Researcher: The target is a DUF882 domain-containing protein from Rhodospirillales.

Target sequence: MAAGLTRRGILSLGAVVAVGVCNSRTAAAWEPAPERTLRLYNRLTGESFDGVYWAEGRPVAEALARIDWVLRDHRTDTCRRIDLALLNRLSEMQETLDSRHPFEVLSAFRSRETNRKVEGAARDSYHLEGRAVDLRLQGRRAVDLYRCALSIGDGGAGCYAKRNFVHVDTGPTRRWVGA

Starting minibinder sequence: MSMSSEERRRQREAYKAFLQFADYALEEYPESPAAPRMEALKRRFREEGLRLSLAEISARFDELFDLLDEAA

Predicted structure:
């Protein structure tokens, strides 16, 4: 009997549990959150990720690999391991914003080749390191995402409200507003 | 405890970001009943200048976000 597989197969129950409403963050008696999730969508490629990337105190290797692919430099099809701290920050933003829509990714990892072609990107960029993402969220303004990112802290955040996106990275904590 | 050079750099960046954000908000909602209050907040923020700590600048951002929500 393959007991271990049967237990893990239970993960397919898919029931909407009260855990989803425990955005009450006051789940005071619980240990650290057992799972971290993300919903990501790349409009340029149509590719997405929707699932658990951290469970039982460790990363889910298949999820991280899929995230790296979705967040790759789509112009060169090159991948970079995306910084886990970036994913954690995005997951916390996702919980705080409480949206059912995926984050729409405009840009994430950029190869040096691609970065040279981006207007105004003639310097070191956390995009080159897989530590930054430019994103938007259906039904929310860029300013809403910006406020959320600033409230969480622990990295850079820039608001491009007229272009309807926010930049988030895992560099030094800092804020700016772009054109 | 005095601010480190890194903290001072972050303070100046946050200060600049506030002014840019206030300009955006006023440009976006020029006829909102909240616009005069956003202008007053921007003026007071400018008068306070870099005497504001990072925490105080963050509080001013929260005030501006609240006014922007009223305007939207």
């Amino acid at each position: 009997m393959a007991a271990g597989l049967t237990r893990r197969g239970i993960l397919s129950l898919g029931a909407v549990v009260a855990v989803g409403v425990c955005n009450s963050r006051t789940a005071a008696a619980w240990e650290p959150a057992p799972e971290r999730t993300l919903r990501l969508y790349n409009r340029l490629t149509g590719e997405s990720f929707d699932g658990v990337y951290w469970a039982e105190g460790r990363p889910v290797a298949e999820a991280l690999a899929r995230i790296d692919w979705v967040l790759r430099d789509h112009r060169t099809d090159t991948c970079r391991r995306i910084d886990l701290a970036l994913l954690n920050r995005l997951s916390e933003m996702q919980e705080t914003l409480d949206s059912r829509h995926p984050f729409e990714v405009l840009s994430a990892f950029r190869s040096r080749e691609t970065n040279r072609k981006v207007e105004g990107a003639a310097r070191d960029s956390y995009h080159l390191e897989g530590r930054a993402v430019d994103l938007r969220l259906q039904g929310r303004r860029a300013v809403d995402l910006y406020r959320c990112a600033l409230s969480i802290g622990d990295g850079g955040a820039g608001c491009y409200a007229k272009r309807n996106f926010v930049h988030v990275d895992t560099g030094p904590t800092r804020r700016w507003v772009g054109a | 405890m005095s601010m480190s050079s890194e903290e001072r750099r972050r303070q100046r960046e946050a200060y600049k970001a506030f002014l840019q954000f206030a300009d955006y908000a006023l440009e976006e909602y020029p006829e909102s009943p909240a616009a005069p209050r956003m202008e007053a907040l921007k003026r007071r923020f400018r008068e306070e200048g870099l005497r504001l700590s990072l925490a105080e600048i963050s509080a001013r951002f929260d005030e501006l976000f609240d006014l922007l929500d009223e305007a939207a």

Modeller: All structures and binding effects here are computed, so experiments might show something different.

Researcher: The first change is E27R. Binder Glu27, in helix 1, forms a salt bridge with target Lys162. What does reversing the charge do?

Modeller: Predicted affinity is far lower than for the starting design, and no reliable bound pose emerges. Arginine probably turns an attraction to Lys162 into repulsion. Glu27 stays.

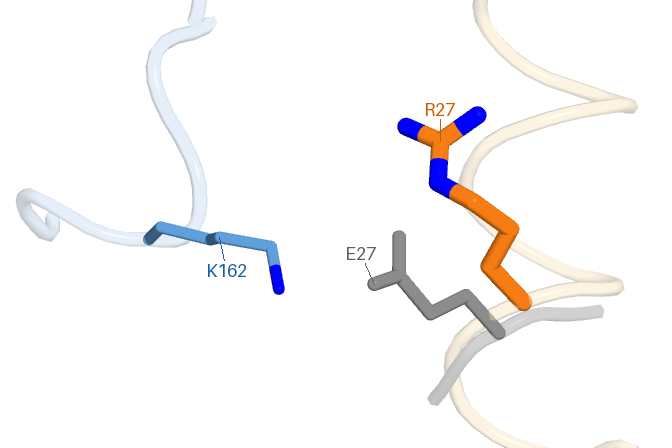
E27R beside target Lys162, with the old side chain in gray, the new one in orange and the target in blue. Dashes in these pictures mark polar contacts in a single prediction; a bond that most other predictions lack is treated as absent in the text.

Researcher: In helix 3, binder Phe65 lies against target Tyr146, Arg147 and Leu150. How does F65D fare?

Modeller: It is strongly disfavored by the calculation, which cannot place this variant with confidence. Aspartate is short and costly to strip of water, so it likely cannot replace a ring covering a largely nonpolar patch, even with Arg147 nearby.

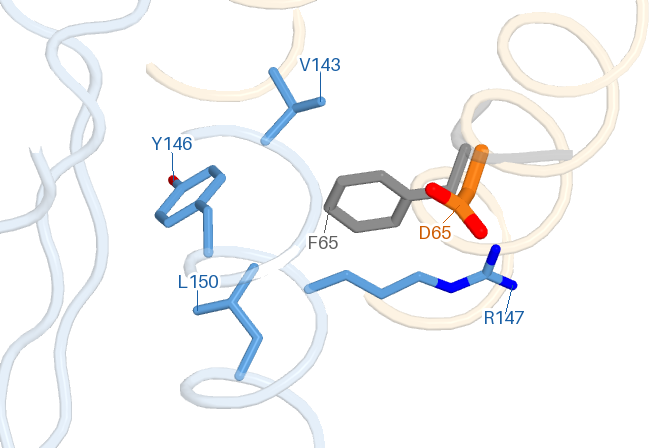
F65D laid onto the earlier design's pose, with target Val143, Tyr146, Arg147 and Leu150.

Researcher: Further along that helix, Leu68 rests on target Val143. What about L68I?

Modeller: Predicted affinity is higher, making this the best design so far. Ile68 only grazes target Arg141 and Val143, so the contacts do not explain the gain.

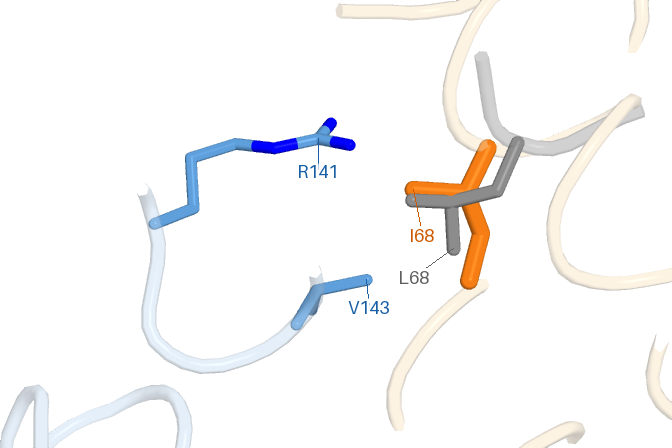
L68I with target Arg141 and Val143.

Researcher: With Ile68 carried forward, what does Q20E do? Gln20, in binder helix 1, sits against target Val177.

Modeller: It is predicted to diminish binding sharply, so Gln20 stays. Glu20 still meets Val177 and has nearly the same shape, which suggests that the negative charge is the problem, though the contacts do not show why.

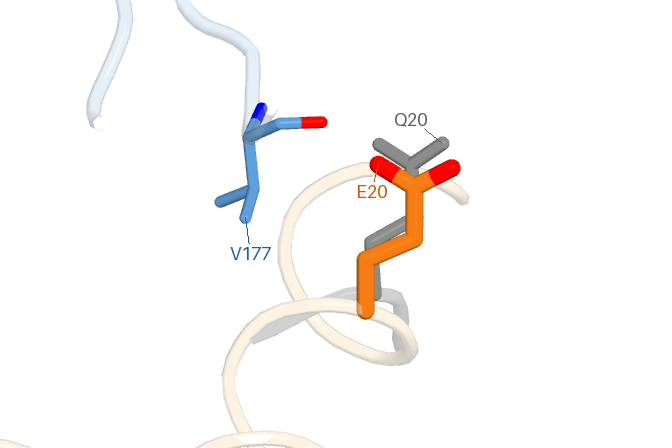
Q20E with target Val177.

Researcher: Next is A14R+S53D+D62M. Binder Ala14, in helix 1, touches target Arg175. Ser53, in a binder loop, has no steady target contact, and Asp62, in helix 3, forms a salt bridge with target Arg147. What happens?

Modeller: Predicted affinity falls far below that of the best design so far, with no dependable pose. Placing arginine beside Arg175 and removing a partner of Arg147 could both hurt, but this variant cannot separate the changes. None is kept.

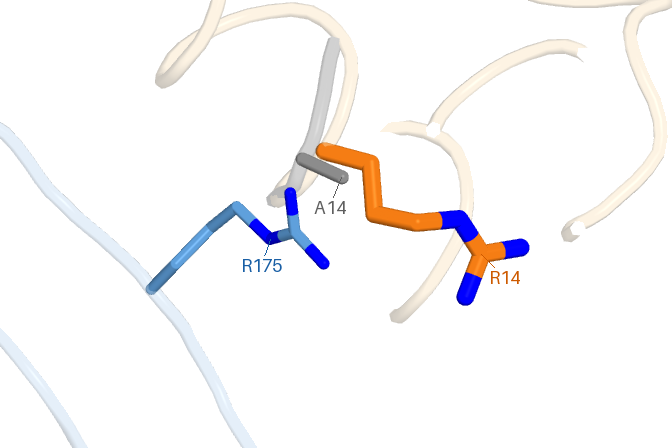
A14R laid onto the earlier design's pose, beside target Arg175.

Researcher: And S5P+A14E+R46E? This again replaces the alanine touching target Arg175, while binder Ser5 in helix 1 and Arg46 in helix 2 make no lasting contact with the target.

Modeller: The modelled interface improves, and all three changes are carried forward. Glu14 lies against Arg175, forms a salt bridge with it and hydrogen-bonds to its backbone. Pro5 and Glu46 still lack steady contacts. Meanwhile, binder Ala17 loses touch with target Arg175, and binder Phe61 with target Leu150. The new charge pair plausibly explains the gain, but the other changes may contribute.

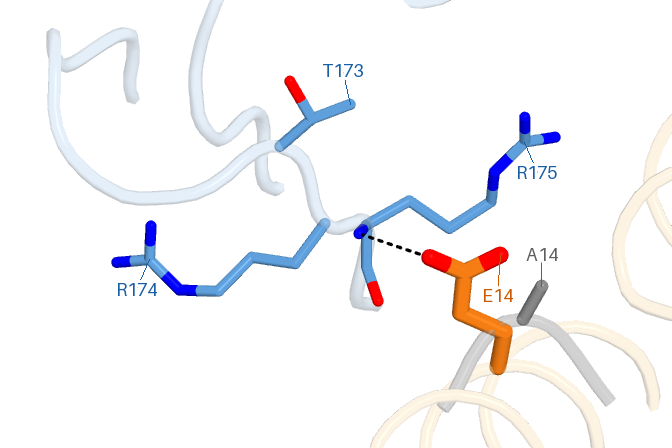
A14E with target Thr173, Arg174 and Arg175.

Researcher: Binder Asp66, in helix 3, makes a salt bridge with target Arg147. How does D66I compare?

Modeller: Its predicted affinity is lower than that of the best design so far, so Asp66 remains. Ile66 merely brushes Arg147, and such light contact probably cannot repay the lost charge attraction.

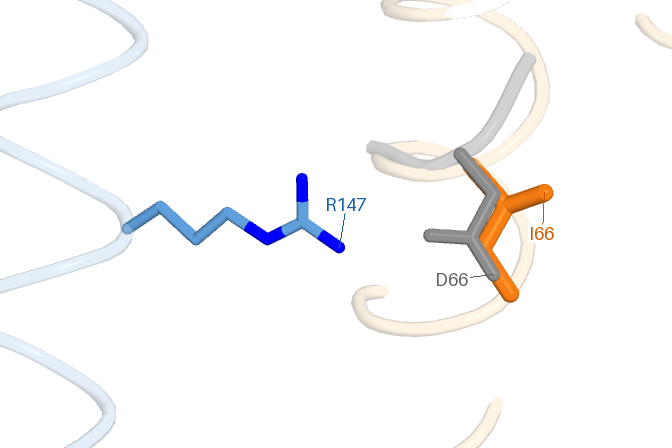
D66I with target Arg147.

Researcher: F61Y adds a hydroxyl to binder Phe61, a helix 3 residue resting against target Tyr146 and Arg175. What follows?

Modeller: The modelled interface deteriorates greatly, and Phe61 is retained. Tyr61 hydrogen-bonds to Tyr146 and leans on target Leu150 instead of Arg175. Binder Arg10 and Glu14 lose their hydrogen bonds to the target backbone, and Arg10 comes near the like charge of Arg175. Binder Ala17 shifts from target Trp176 to Arg175, while binder Gln20 gains a hydrogen bond to the backbone of target Val177. Accommodating the hydroxyl seems to disturb helix 1 more than the new bonds are worth.

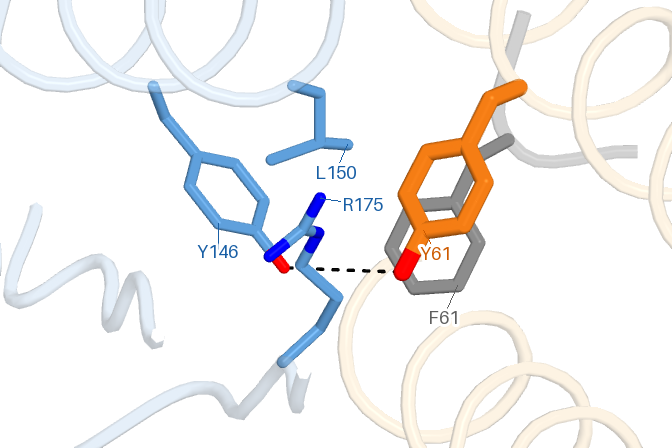
F61Y with target Tyr146, Leu150 and Arg175.

Researcher: Consider E14R+F21K+F61L. Binder Glu14 pairs with target Arg175. Phe21, in binder helix 1, covers target Val143, Tyr146 and Val177, and binder Phe61 meets Tyr146 and Arg175. What is the result?

Modeller: The calculation heavily disfavors this variant and finds no convincing bound arrangement, so it is set aside. It adds positive charges facing an arginine-rich surface and removes two aromatic rings. Any of these changes could be responsible.

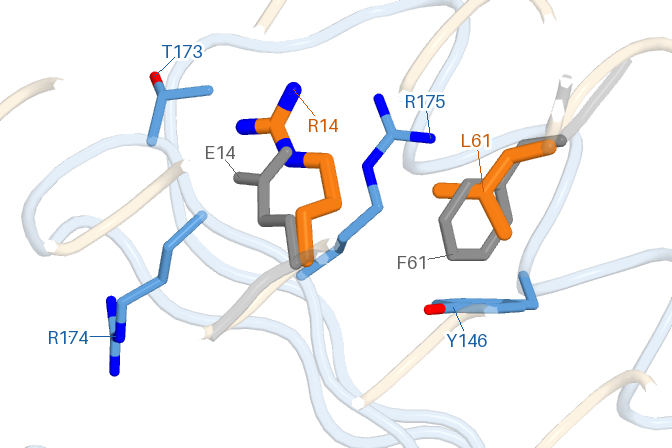
E14R and F61L laid onto the earlier design's pose, with target Tyr146, Thr173, Arg174 and Arg175.

Researcher: Ala72, at the binder's tail, hardly reaches target Arg141. What does A72Y do?

Modeller: Predicted affinity is about the same, and Ala72 stays. Tyr72 does settle against Arg141, but a contact at a presumably mobile chain end may be worth little.

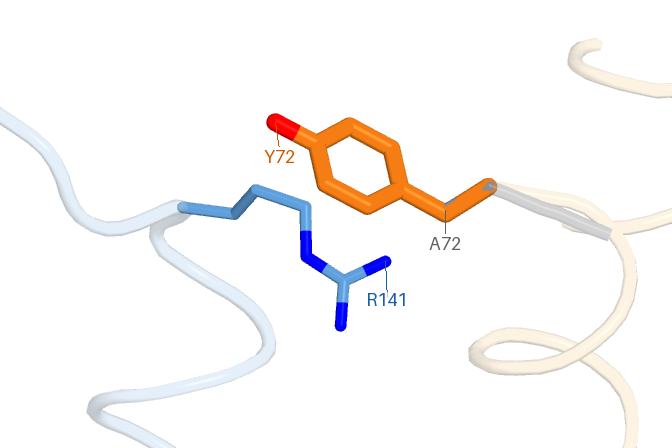
A72Y with target Arg141.

Researcher: What about F21L alone, replacing the binder ring that lies on target Val143, Tyr146 and Val177?

Modeller: It is predicted to boost binding and joins the best design so far. Leu21 only skims those residues. However, binder Gln20 gains a hydrogen bond to the Val177 backbone and binder Ile68 now sits against Val143, while binder Glu14 loses its hydrogen bond to the backbone of target Arg175. The smaller nonpolar side chain may let its neighbors seat more closely.

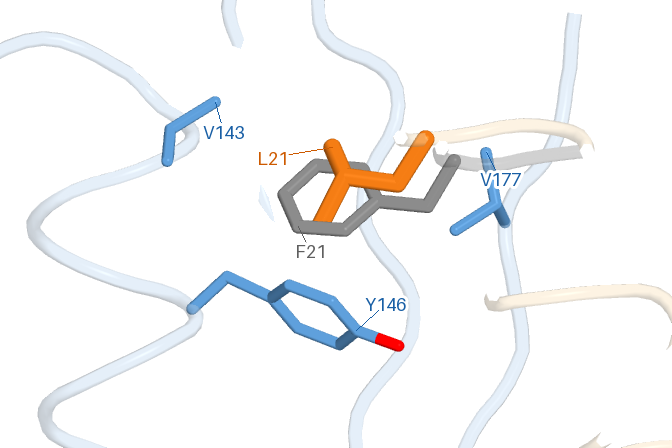
F21L with target Val143, Tyr146 and Val177.

Researcher: Binder Glu14 still lies against target Arg175 and keeps the salt bridge. How does E14R fare by itself?

Modeller: Predicted affinity is much lower, so Glu14 is kept. Arg14 still touches Arg175, but now like charges sit together. Binder Phe61 also trades Arg175 for target Leu150. Repulsion is the likely cause, consistent with both earlier variants containing Arg14.

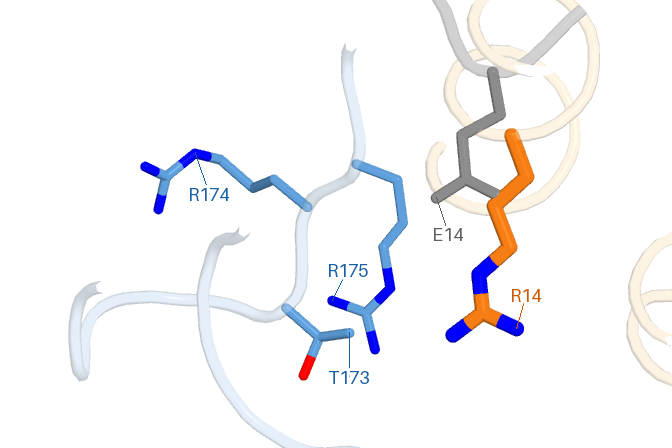
E14R with target Thr173, Arg174 and Arg175.

Researcher: One turn along binder helix 1, Ala17 sits against target Trp176. What happens with A17F?

Modeller: The change is strongly disfavored by the calculation, and no trustworthy pose remains. The helix probably runs too close to the target strand here to admit a bulky ring. Ala17 stays.

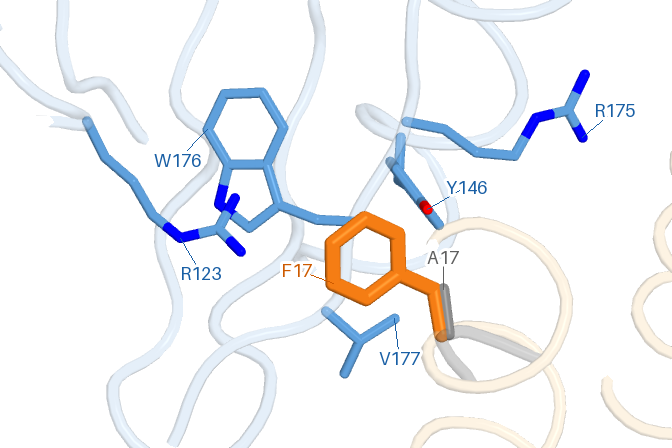
A17F laid onto the earlier design's pose, with target Arg123, Tyr146, Arg175, Trp176 and Val177.

Researcher: Binder Phe65 now spans target Val143, Tyr146, Arg147 and Leu150. How does F65L compare?

Modeller: The modelled interface deteriorates, so Phe65 remains. Leu65 holds on to Arg147 alone, and binder Ile68 loses its packing against Val143. Together with F65D, this suggests that the site needs a side chain that is broad as well as nonpolar.

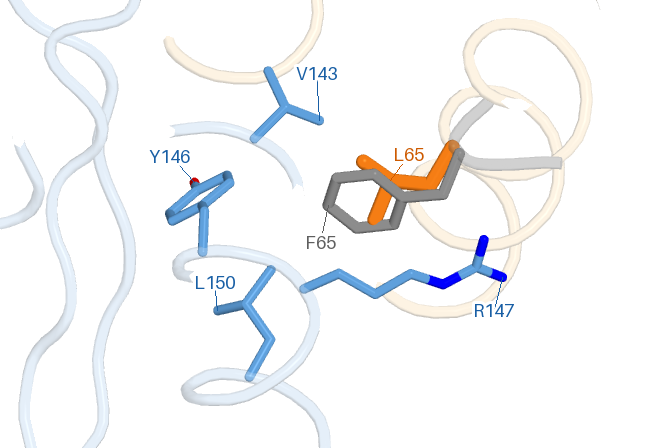
F65L with target Val143, Tyr146, Arg147 and Leu150.

Researcher: Binder Gln20 now touches target Val177 and hydrogen-bonds to its backbone. What does Q20R do?

Modeller: Predicted affinity is essentially unchanged, and Gln20 is retained. Arg20 preserves both interactions. Glutamine and arginine side chains can donate hydrogen bonds, whereas charged glutamate cannot, which may explain the contrast with Q20E, although that change is made in a design lacking this bond.

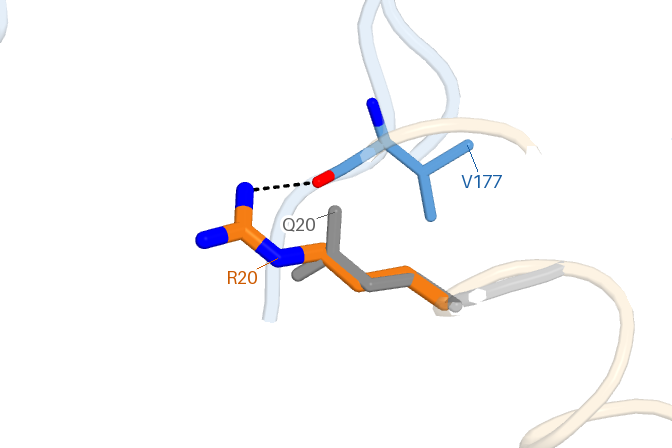
Q20R with target Val177.

Researcher: Which design is best overall?

Modeller: The one carrying S5P+A14E+F21L+R46E+L68I. Its predicted affinity is far higher than the starting design's, and its interface is modelled with confidence.

Final sequence: MSMSPEERRRQREEYKAFLQLADYALEEYPESPAAPRMEALKRRFEEEGLRLSLAEISARFDELFDLIDEAA

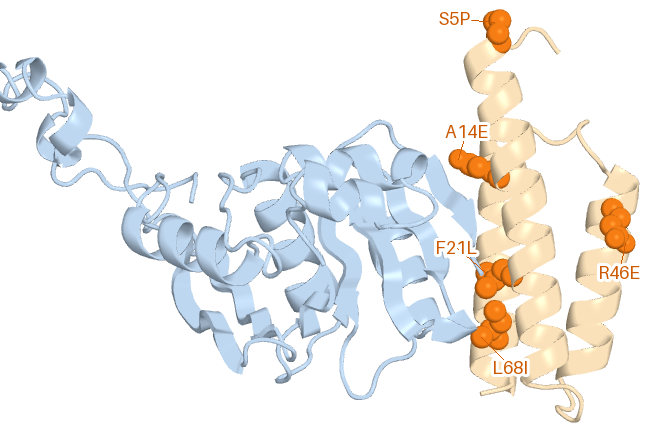
The final complex, with the target in pale blue, the binder in pale orange and side chains that differ from the start as orange spheres.

Researcher: What does this target want from a binder?

Modeller: The predictions favor a nonpolar center bordered by acidic side chains, presented by helices 1 and 3. Binder Glu14 pairs with target Arg175, and likewise Glu27 with Lys162, Asp66 with Arg147, and Asp69 with Arg141 and Arg147. In the center, they favor phenylalanine at binder position 65, covering the target helix from Val143 to Leu150, and at 61, against Arg175. Leucine is preferred to phenylalanine at binder position 21, isoleucine to leucine at 68, and small alanine to phenylalanine at 17, facing target Trp176.

Binder position 20 accepts glutamine or arginine for bonding to the target backbone at Val177. Binder Arg10 engages target Thr173, and binder Tyr24 meets target Ala161 and Lys162, though these positions, like 69, are never varied.

The predictions argue against positive charge at binder positions 14 and 27, negative charge at 20 and 65, a bulky ring at 17, an added hydroxyl at 61, a smaller side chain at 65, and a nonpolar replacement for the acid at 66.